# Substitutions in a minibinder against RecX

The target is the regulatory protein RecX from Neisseriales.

Target sequence: MHKKPELNLRAKALDFLSRRDYSYLELFNKLSNYTDDEIAIRSVLDEMVSKNFLNEERYIEAFINSKSRKFGSKKIRYLLGSKVSNSDLIDDIYNKAEINELQIACQQLIKKYPSPPQDSKERAKYLRFLLNRGFSYEIINQALSQAYEA

Starting binder sequence: MSEKRRKLKEKIERRAKRLFRIPQIIQELMKALFKDPDGNGAENKKEIKAILKQPKRRRKRLIKKLKKLKKLLKQ

Co-folded model of the target and the binder:
């Protein structure tokens, strides 16, 4: 039978935050493994926000930078929506990031399919692959026309 | 500047930003060690000391990784 006093909850939060950035909701869920006391969890998290150890702007930046190596903006925004409720903040940070989605889409396309599509069926297959990665039709069409140029 | 060198610079920058915050986190954990609220302090101190080992290890590993990455960048 183990007791987990509020002081240990704070130390657990600091340990998590030394590993990487978290969203408020993610860290709430992590701390819920140690206690059912939601008031104590929120008190700890609010302190972490006030001390800038928990910062959703940094979390969103790190998430976008990590995921944009493989995924387009539609999928990244969808995934972030489950972790951060402030959609305006997501939009603001995404617009500042200056991600070259076309370059990434071209790289992902060539990695999966080393040769250009030979007919309309293959083109549709390549298009669906990039759609599943979250790229827009505009980006996909540009990637299909540009990725295989010699 | 090659794509590999640009990615290496990004790795260095992300790790440097984390390294800036870890000493502040260690300081907060150390403050918790020296607060002695009511009778529960011995059990709390033992757990906090165990928790404190991880950020100190991460700081050392991060410094070592940064030195390695910066050497690679200079090649």
């Amino acid at each position: 039978m183990h007791k987990k006093p509020e002081l240990n909850l704070r130390a657990k939060a600091l340990d998590f935050l030394s590993r990487r950035d978290y969203s408020y909701l993610e860290l709430f869920n992590k701390l819920s493994n140690y206690t059912d006391d939601e008031i104590a969890i929120r008190s700890v998290l609010d302190e972490m926000v006030s001390k800038n150890f928990l910062n959703e702007e940094r979390y969103i930046e790190a998430f976008i930078n990590s995921k944009s190596r493989k995924f387009g903006s539609k999928k990244i925004r969808y995934l972030l929506g489950s972790k951060v409720s402030n959609s305006d903040l997501i939009d603001d940070i995404y617009n500042k990031a200056e991600i070259n989605e076309l370059q990434i889409a071209c790289q992902q396309l060539i990695k999966k399919y080393p040769s250009p599509p030979q007919d309309s069926k293959e083109r549709a297959k390549y298009l669906r692959f990039l759609l599943n990665r979250g790229f827009s039709y505009e980006i996909i069409n540009q990637a299909l026309s540009q990725a295989y140029e010699a | 500047m090659s794509e590999k060198r640009r990615k290496l610079k990004e790795k260095i920058e992300r790790r440097a930003k984390r390294l800036f915050r870890i000493p502040q986190i260690i300081q907060e954990l150390m403050k918790a060690l020296f607060k002695d609220p009511d009778g529960n302090g011995a059990e709390n101190k033992k757990e906090i000391k165990a928790i404190l080992k991880q950020p100190k290890r991460r700081r050392k590993r991060l410094i070592k990784k940064l030195k390695k990455l910066k050497k690679l960048l200079k090649q």

All structures and binding outcomes here are computed predictions, not laboratory measurements.

## Step 1: E10D+I51L

The sequence containing E10D+I51L is predicted to bind more loosely than the starting design, which remains the incumbent, the best design so far. Binder Glu10 has no steady partner, whereas Ile51, in helix 2, rests against target Ala11, Lys12 and Asp15. The variant cannot be placed reliably, so disturbed packing at position 51 is only a suspicion.

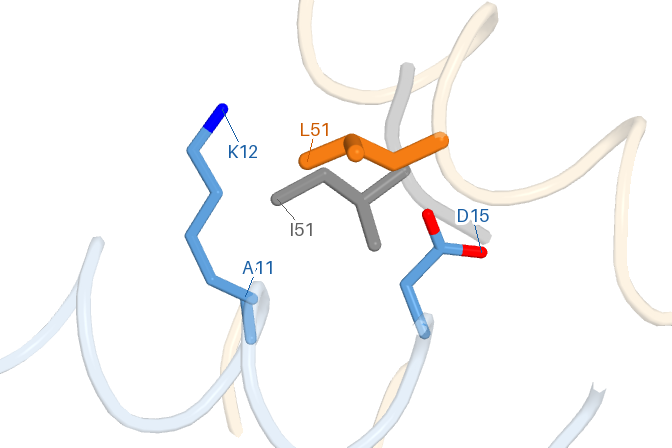
I51L beside target Ala11, Lys12 and Asp15, with the old side chain gray, the new one orange and target residues blue. Each close-up shows one of several predicted models, with close polar atoms joined by dashes; the text goes by what most predictions agree on, which may be fewer bonds.

## Step 2: K11D+K35D

Predicted binding after K11D+K35D is stronger, and both substitutions are carried forward. Neither binder position, 11 in helix 1 or 35 in the loop, holds a steady contact before or after, so contacts do not explain the gain. Reducing the binder's positive charge may ease its approach to a site rich in arginine and lysine.

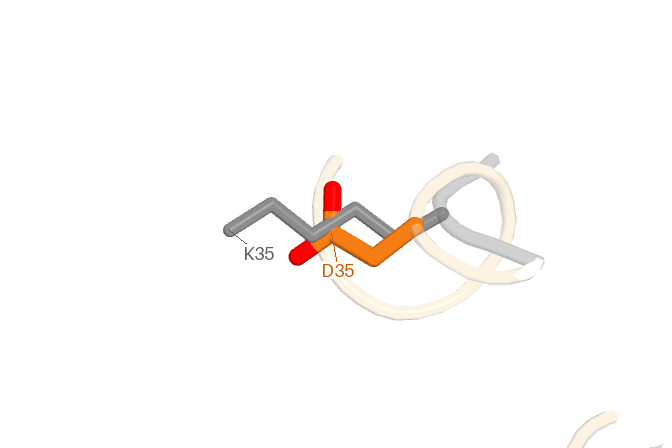
K35D, with no target residue near enough to draw.

## Step 3: I22E

As a result of I22E, much predicted affinity is lost, and the incumbent stays. Binder Ile22 only grazes target Ser18, and no dependable binding mode emerges with glutamate. The isoleucine may support the binder's own helix packing, where a charge would be costly to bury.

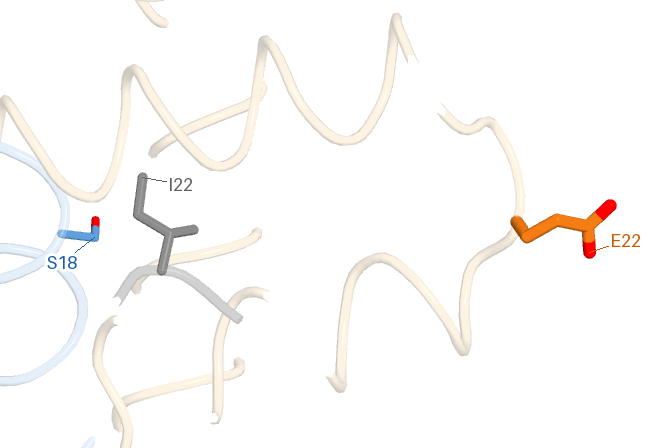
I22E near target Ser18, with the variant laid onto the earlier design's pose.

## Step 4: Q24V

Against the incumbent, Q24V likely loses on predicted binding by a wide margin. Binder Gln24 lies against target Phe53, while the variant's placement is uncertain. Valine is shorter and less suited to a helix, so it may both miss the aromatic ring and weaken helix 1.

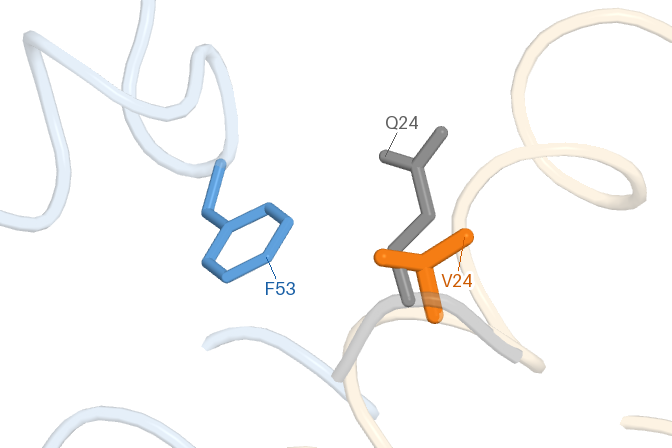
Q24V beside target Phe53.

## Step 5: R21K+E43K

The sequence containing R21K+E43K is predicted to bind far more loosely and is dropped. Binder Arg21 forms a salt bridge with target Asp21 and leans on target Arg58; binder Glu43 merely brushes target Lys3. The variant has no reliable pose. Lysine retains arginine's charge but lacks its flat guanidinium group, which may matter at position 21, although the charge reversal at 43 could also contribute.

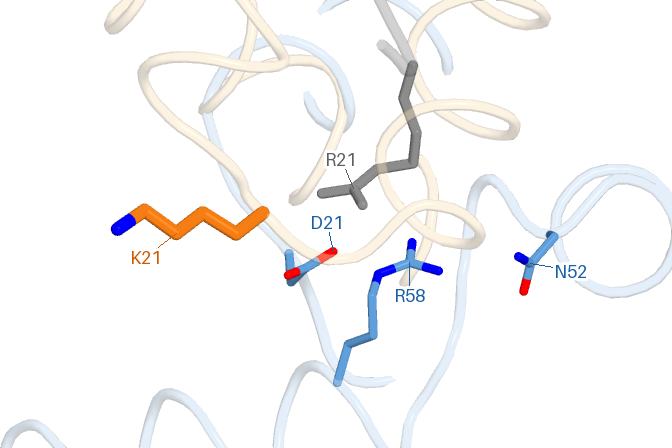
R21K, overlaid on the earlier pose, near target Asp21, Asn52 and Arg58.

## Step 6: R14Q+E28M

Computed binding after R14Q+E28M is far weaker, so the incumbent holds. Binder Glu28 forms salt bridges with target Arg10 and Lys51. Methionine preserves its packing against target Leu14, Lys51 and Phe53 but forfeits those bridges, the likeliest source of the loss. Binder Gln14 removes a positive charge near target Arg69, which now pairs with binder Glu10, yet this does not compensate.

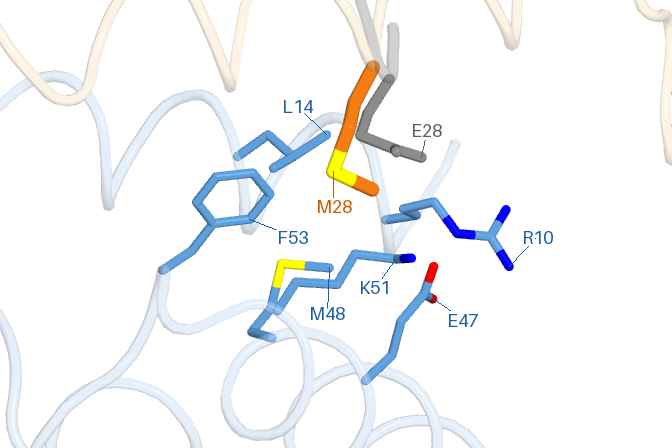
E28M among target Arg10, Leu14, Lys51 and Phe53.

## Step 7: E28I

As a result of E28I, modelled affinity falls sharply, and binder Glu28 is retained. Isoleucine cannot pair with the charges of target Arg10 and Lys51, and the variant finds no convincing fit. This substitution isolates position 28 and, together with step 6, suggests that hydrophobic bulk cannot replace its carboxylate.

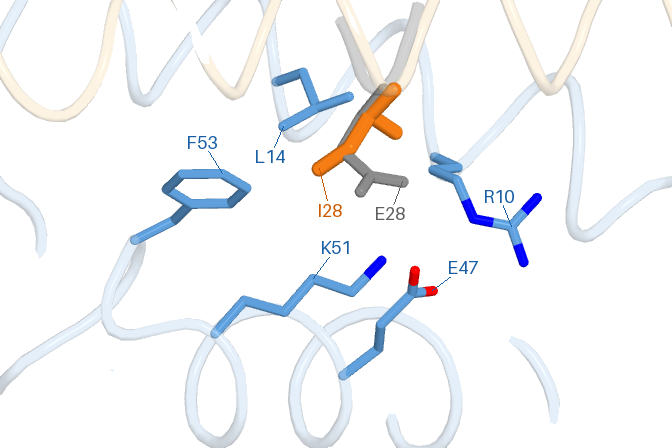
E28I among target Arg10, Leu14, Glu47, Lys51 and Phe53.

## Step 8: I25V+R58W

Against the incumbent, I25V+R58W is expected to lose heavily on binding. Binder Ile25 sits on a largely hydrophobic patch of target Leu14, Leu17, Ser18 and Phe53. Binder Arg58 makes a salt bridge to target Asp15 and a hydrogen bond to target Ser18. Valine may underfill the patch, and tryptophan cannot supply the bridge, but the variant's pose is unresolved and either could be responsible.

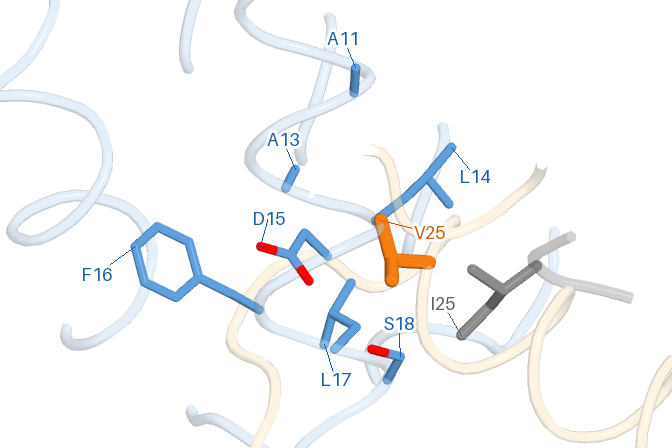
I25V, overlaid on the earlier pose, near target Leu14, Leu17 and Ser18.

## Step 9: I25N+P55F

The sequence containing I25N+P55F is modelled as binding much more loosely and is set aside. Asparagine puts a polar amide where binder Ile25 meets the hydrophobic patch, while phenylalanine adds bulk where binder Pro55 meets target Ser18. With no trustworthy complex, both polar burial and crowding remain possible explanations.

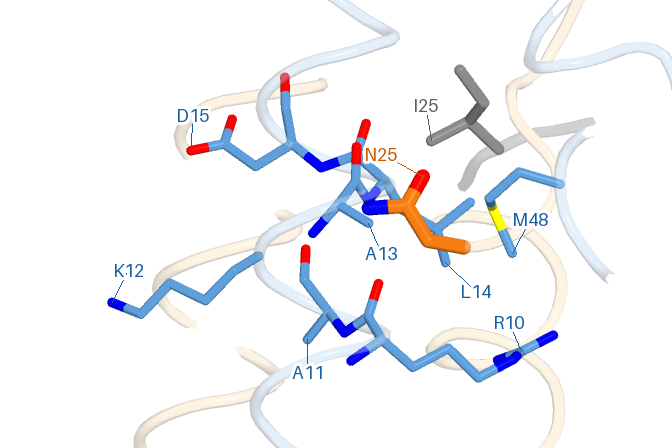
I25N, overlaid on the earlier pose, near target Arg10, Ala11, Leu14 and Met48.

## Step 10: R21F+E47R

Predicted binding after R21F+E47R is weaker, leaving the incumbent in place. Binder Phe21 settles against target Asn52 and Phe53, giving up the bridge to target Asp21. Binder Glu47 pairs with target Lys3 and Lys12, whereas its arginine replacement only skims target Asp15. The binder shifts, bringing its Arg14 against target Glu61, Ala62 and Asn65, but the new packing apparently cannot repay the lost charge pairs.

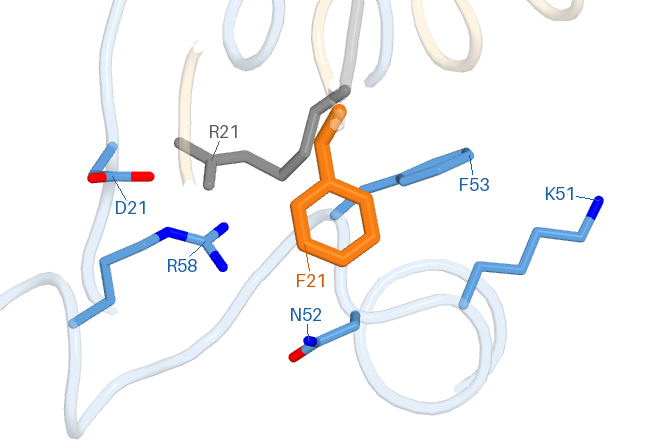
R21F near target Asp21, Asn52, Phe53 and Arg58.

## Step 11: A32M+E47A

As a result of A32M+E47A, predicted affinity is essentially neither gained nor lost, and the pair is not adopted. Binder Ala32 scarcely reaches the target, while methionine packs against target Leu7, Arg10 and Ala11. Binder Ala47 loses the bridges to target Lys3 and Lys12. A gain and a loss may cancel, or both may be small.

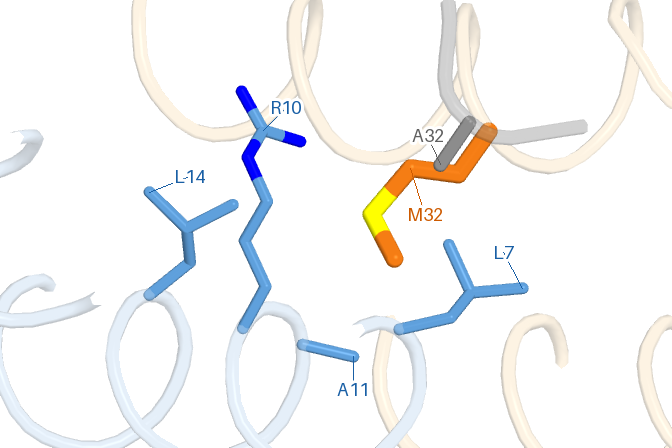
A32M beside target Leu7, Arg10, Ala11 and Leu14.

## Step 12: R14Q+A32M

Against the incumbent, R14Q+A32M likely wins on computed binding, and both substitutions are kept. Binder Met32 reaches target Arg10 and Ala11, this time with binder Glu47 intact. Binder Gln14 has no steady contact but removes a like charge near target Arg69. Added packing and reduced repulsion may each help. The presence of R14Q here also points to E28M as the liability in step 6.

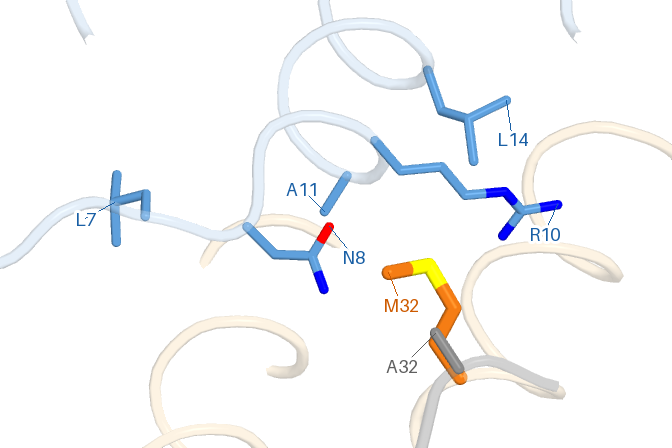
A32M beside target Leu7, Asn8, Arg10, Ala11 and Leu14.

## Step 13: I25L+R58L

The sequence containing I25L+R58L is predicted to bind far more loosely than the new incumbent. Binder Leu25 still meets target Leu17, Ser18 and Phe53 but loses target Leu14. Binder Leu58 surrenders the bridge to target Asp15 and the hydrogen bond to target Ser18. Either loss could explain the result, which new packing between binder Gln54 and target Arg19 does not rescue.

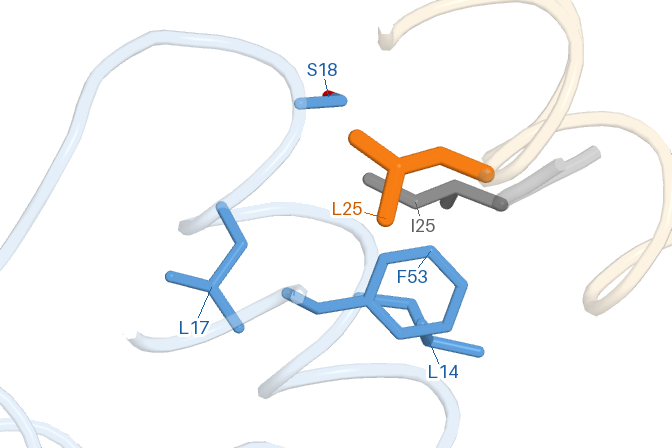
I25L beside target Leu14, Leu17, Ser18 and Phe53.

## Step 14: P55V

Modelled binding after P55V is stronger, and the variant becomes the incumbent. Valine rests on target Ser18, as proline does. Elsewhere, binder Asp11 gains a salt bridge to target Arg69, and binder Glu28 loses its packing on target Leu14. Proline lacks the amide hydrogen used in helical hydrogen bonds, so valine may steady helix 2 or subtly reseat the binder.

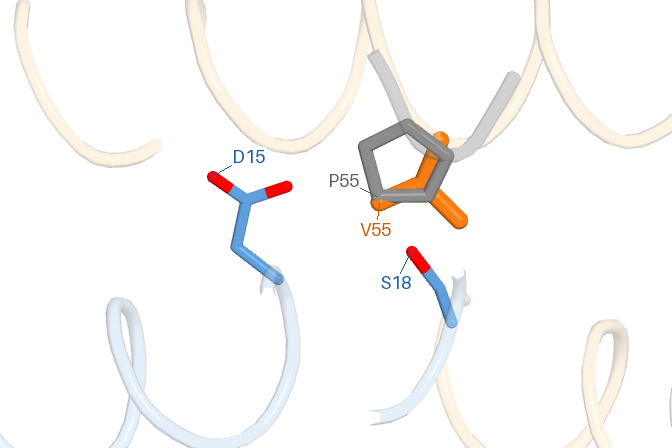
P55V beside target Asp15 and Ser18.

## Step 15: R18Y+I25R

As a result of R18Y+I25R, a great deal of predicted affinity is lost, and neither substitution is kept. Binder Arg18 lightly touches target Ser18, Arg19 and Arg20, while binder Ile25 occupies the hydrophobic patch. A long, charged side chain in that patch is the more obvious suspect, but the variant has no credible placement and the tyrosine may share the blame.

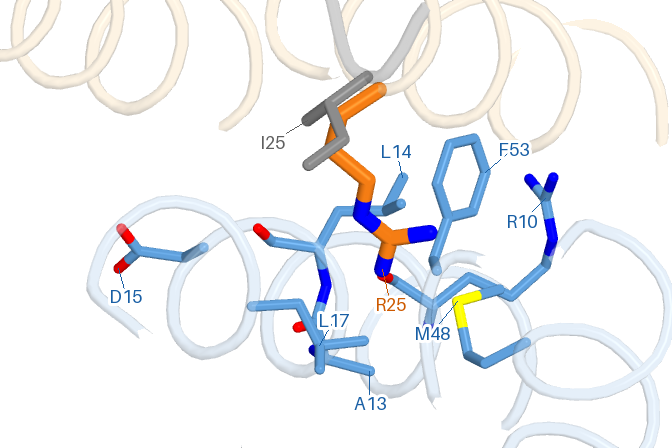
I25R, overlaid on the earlier pose, near target Arg10, Leu14, Leu17 and Phe53.

## Step 16: E10R+I51Q

Against the incumbent, E10R+I51Q likely ties on predicted binding and is not carried forward. Binder position 10 trades a bridge with target Arg69 for hydrogen bonding and packing with target Asn65. Binder Gln51 covers target Ala11 and Asp15, as isoleucine does. Binder Glu3 gains contacts with target Asn100 and Ile104, but binder Asp11 also loses its bridge to target Arg69, perhaps offsetting them.

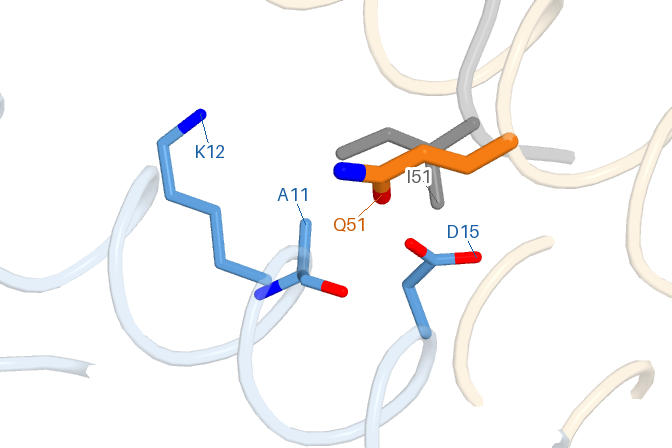
I51Q beside target Ala11, Lys12 and Asp15.

## Step 17: K7Q+E10K

The sequence containing K7Q+E10K is predicted to bind more tightly and becomes the incumbent. Binder Lys7 presses a positive charge against target Arg69, whereas neutral glutamine only brushes that area. Binder Lys10 lies against target Asn65, giving up glutamate's bridge to target Arg69. Binder Glu3 hydrogen bonds to the backbone of target Asn100 and packs against it and target Ile104.

Those Glu3 contacts also appear in the tie of step 16. The advantage may therefore lie in relieving repulsion while keeping the binder's Asp11 bridge, though neither substitution is tested alone.

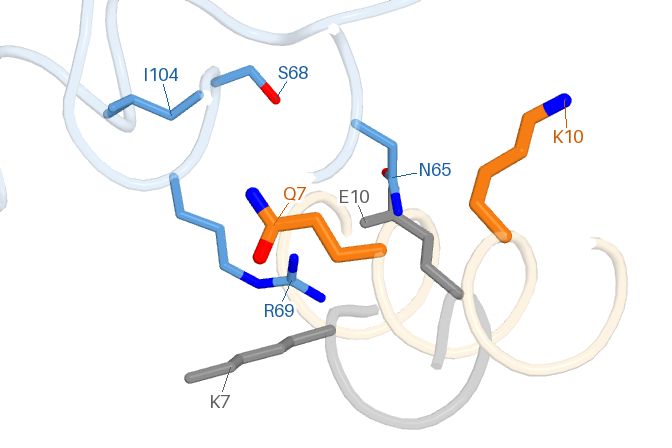
K7Q+E10K near target Asn65, Ser68, Arg69 and Ile104.

## The resulting design

The overall best design carries K7Q+E10K+K11D+R14Q+A32M+K35D+P55V. It is predicted to bind far better than the start, with a confidently modelled interface.

Final binder sequence: MSEKRRQLKKDIEQRAKRLFRIPQIIQELMKMLFDDPDGNGAENKKEIKAILKQVKRRRKRLIKKLKKLKKLLKQ

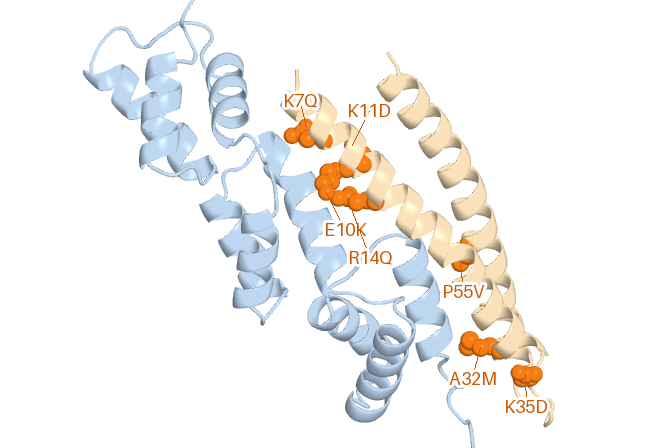
The whole final complex, with the target pale blue, the binder pale orange and side chains that differ from the start as orange spheres.

## What RecX wants from a binder

At the center of the interface, the predictions favor binder Ile25 on the patch around target Leu14 and Phe53, flanked by binder Gln24 and the untested Leu29. Binder Met32 extends this packing toward target Arg10 and Ala11. Every replacement of Ile25 fares far worse, although each comes with a second substitution.

Around that center, they favor matched charges: binder Glu28 with target Arg10 and Lys51, binder Arg21 with target Asp21, and binder Arg58 with target Asp15. The evidence is most direct for Glu28. Near target Arg69, the preferred binder has an acidic residue at 11 and neutral polar ones at 7 and 14. In binder helix 2, valine is preferred to proline at 55, while alanine at 47 and glutamine at 51 appear tolerated in the pairs tried.

The predictions argue against making binder position 28 hydrophobic, putting polarity or charge at 25, shortening Gln24 to valine, or placing an acid at 22, where isoleucine matters despite hardly touching the target.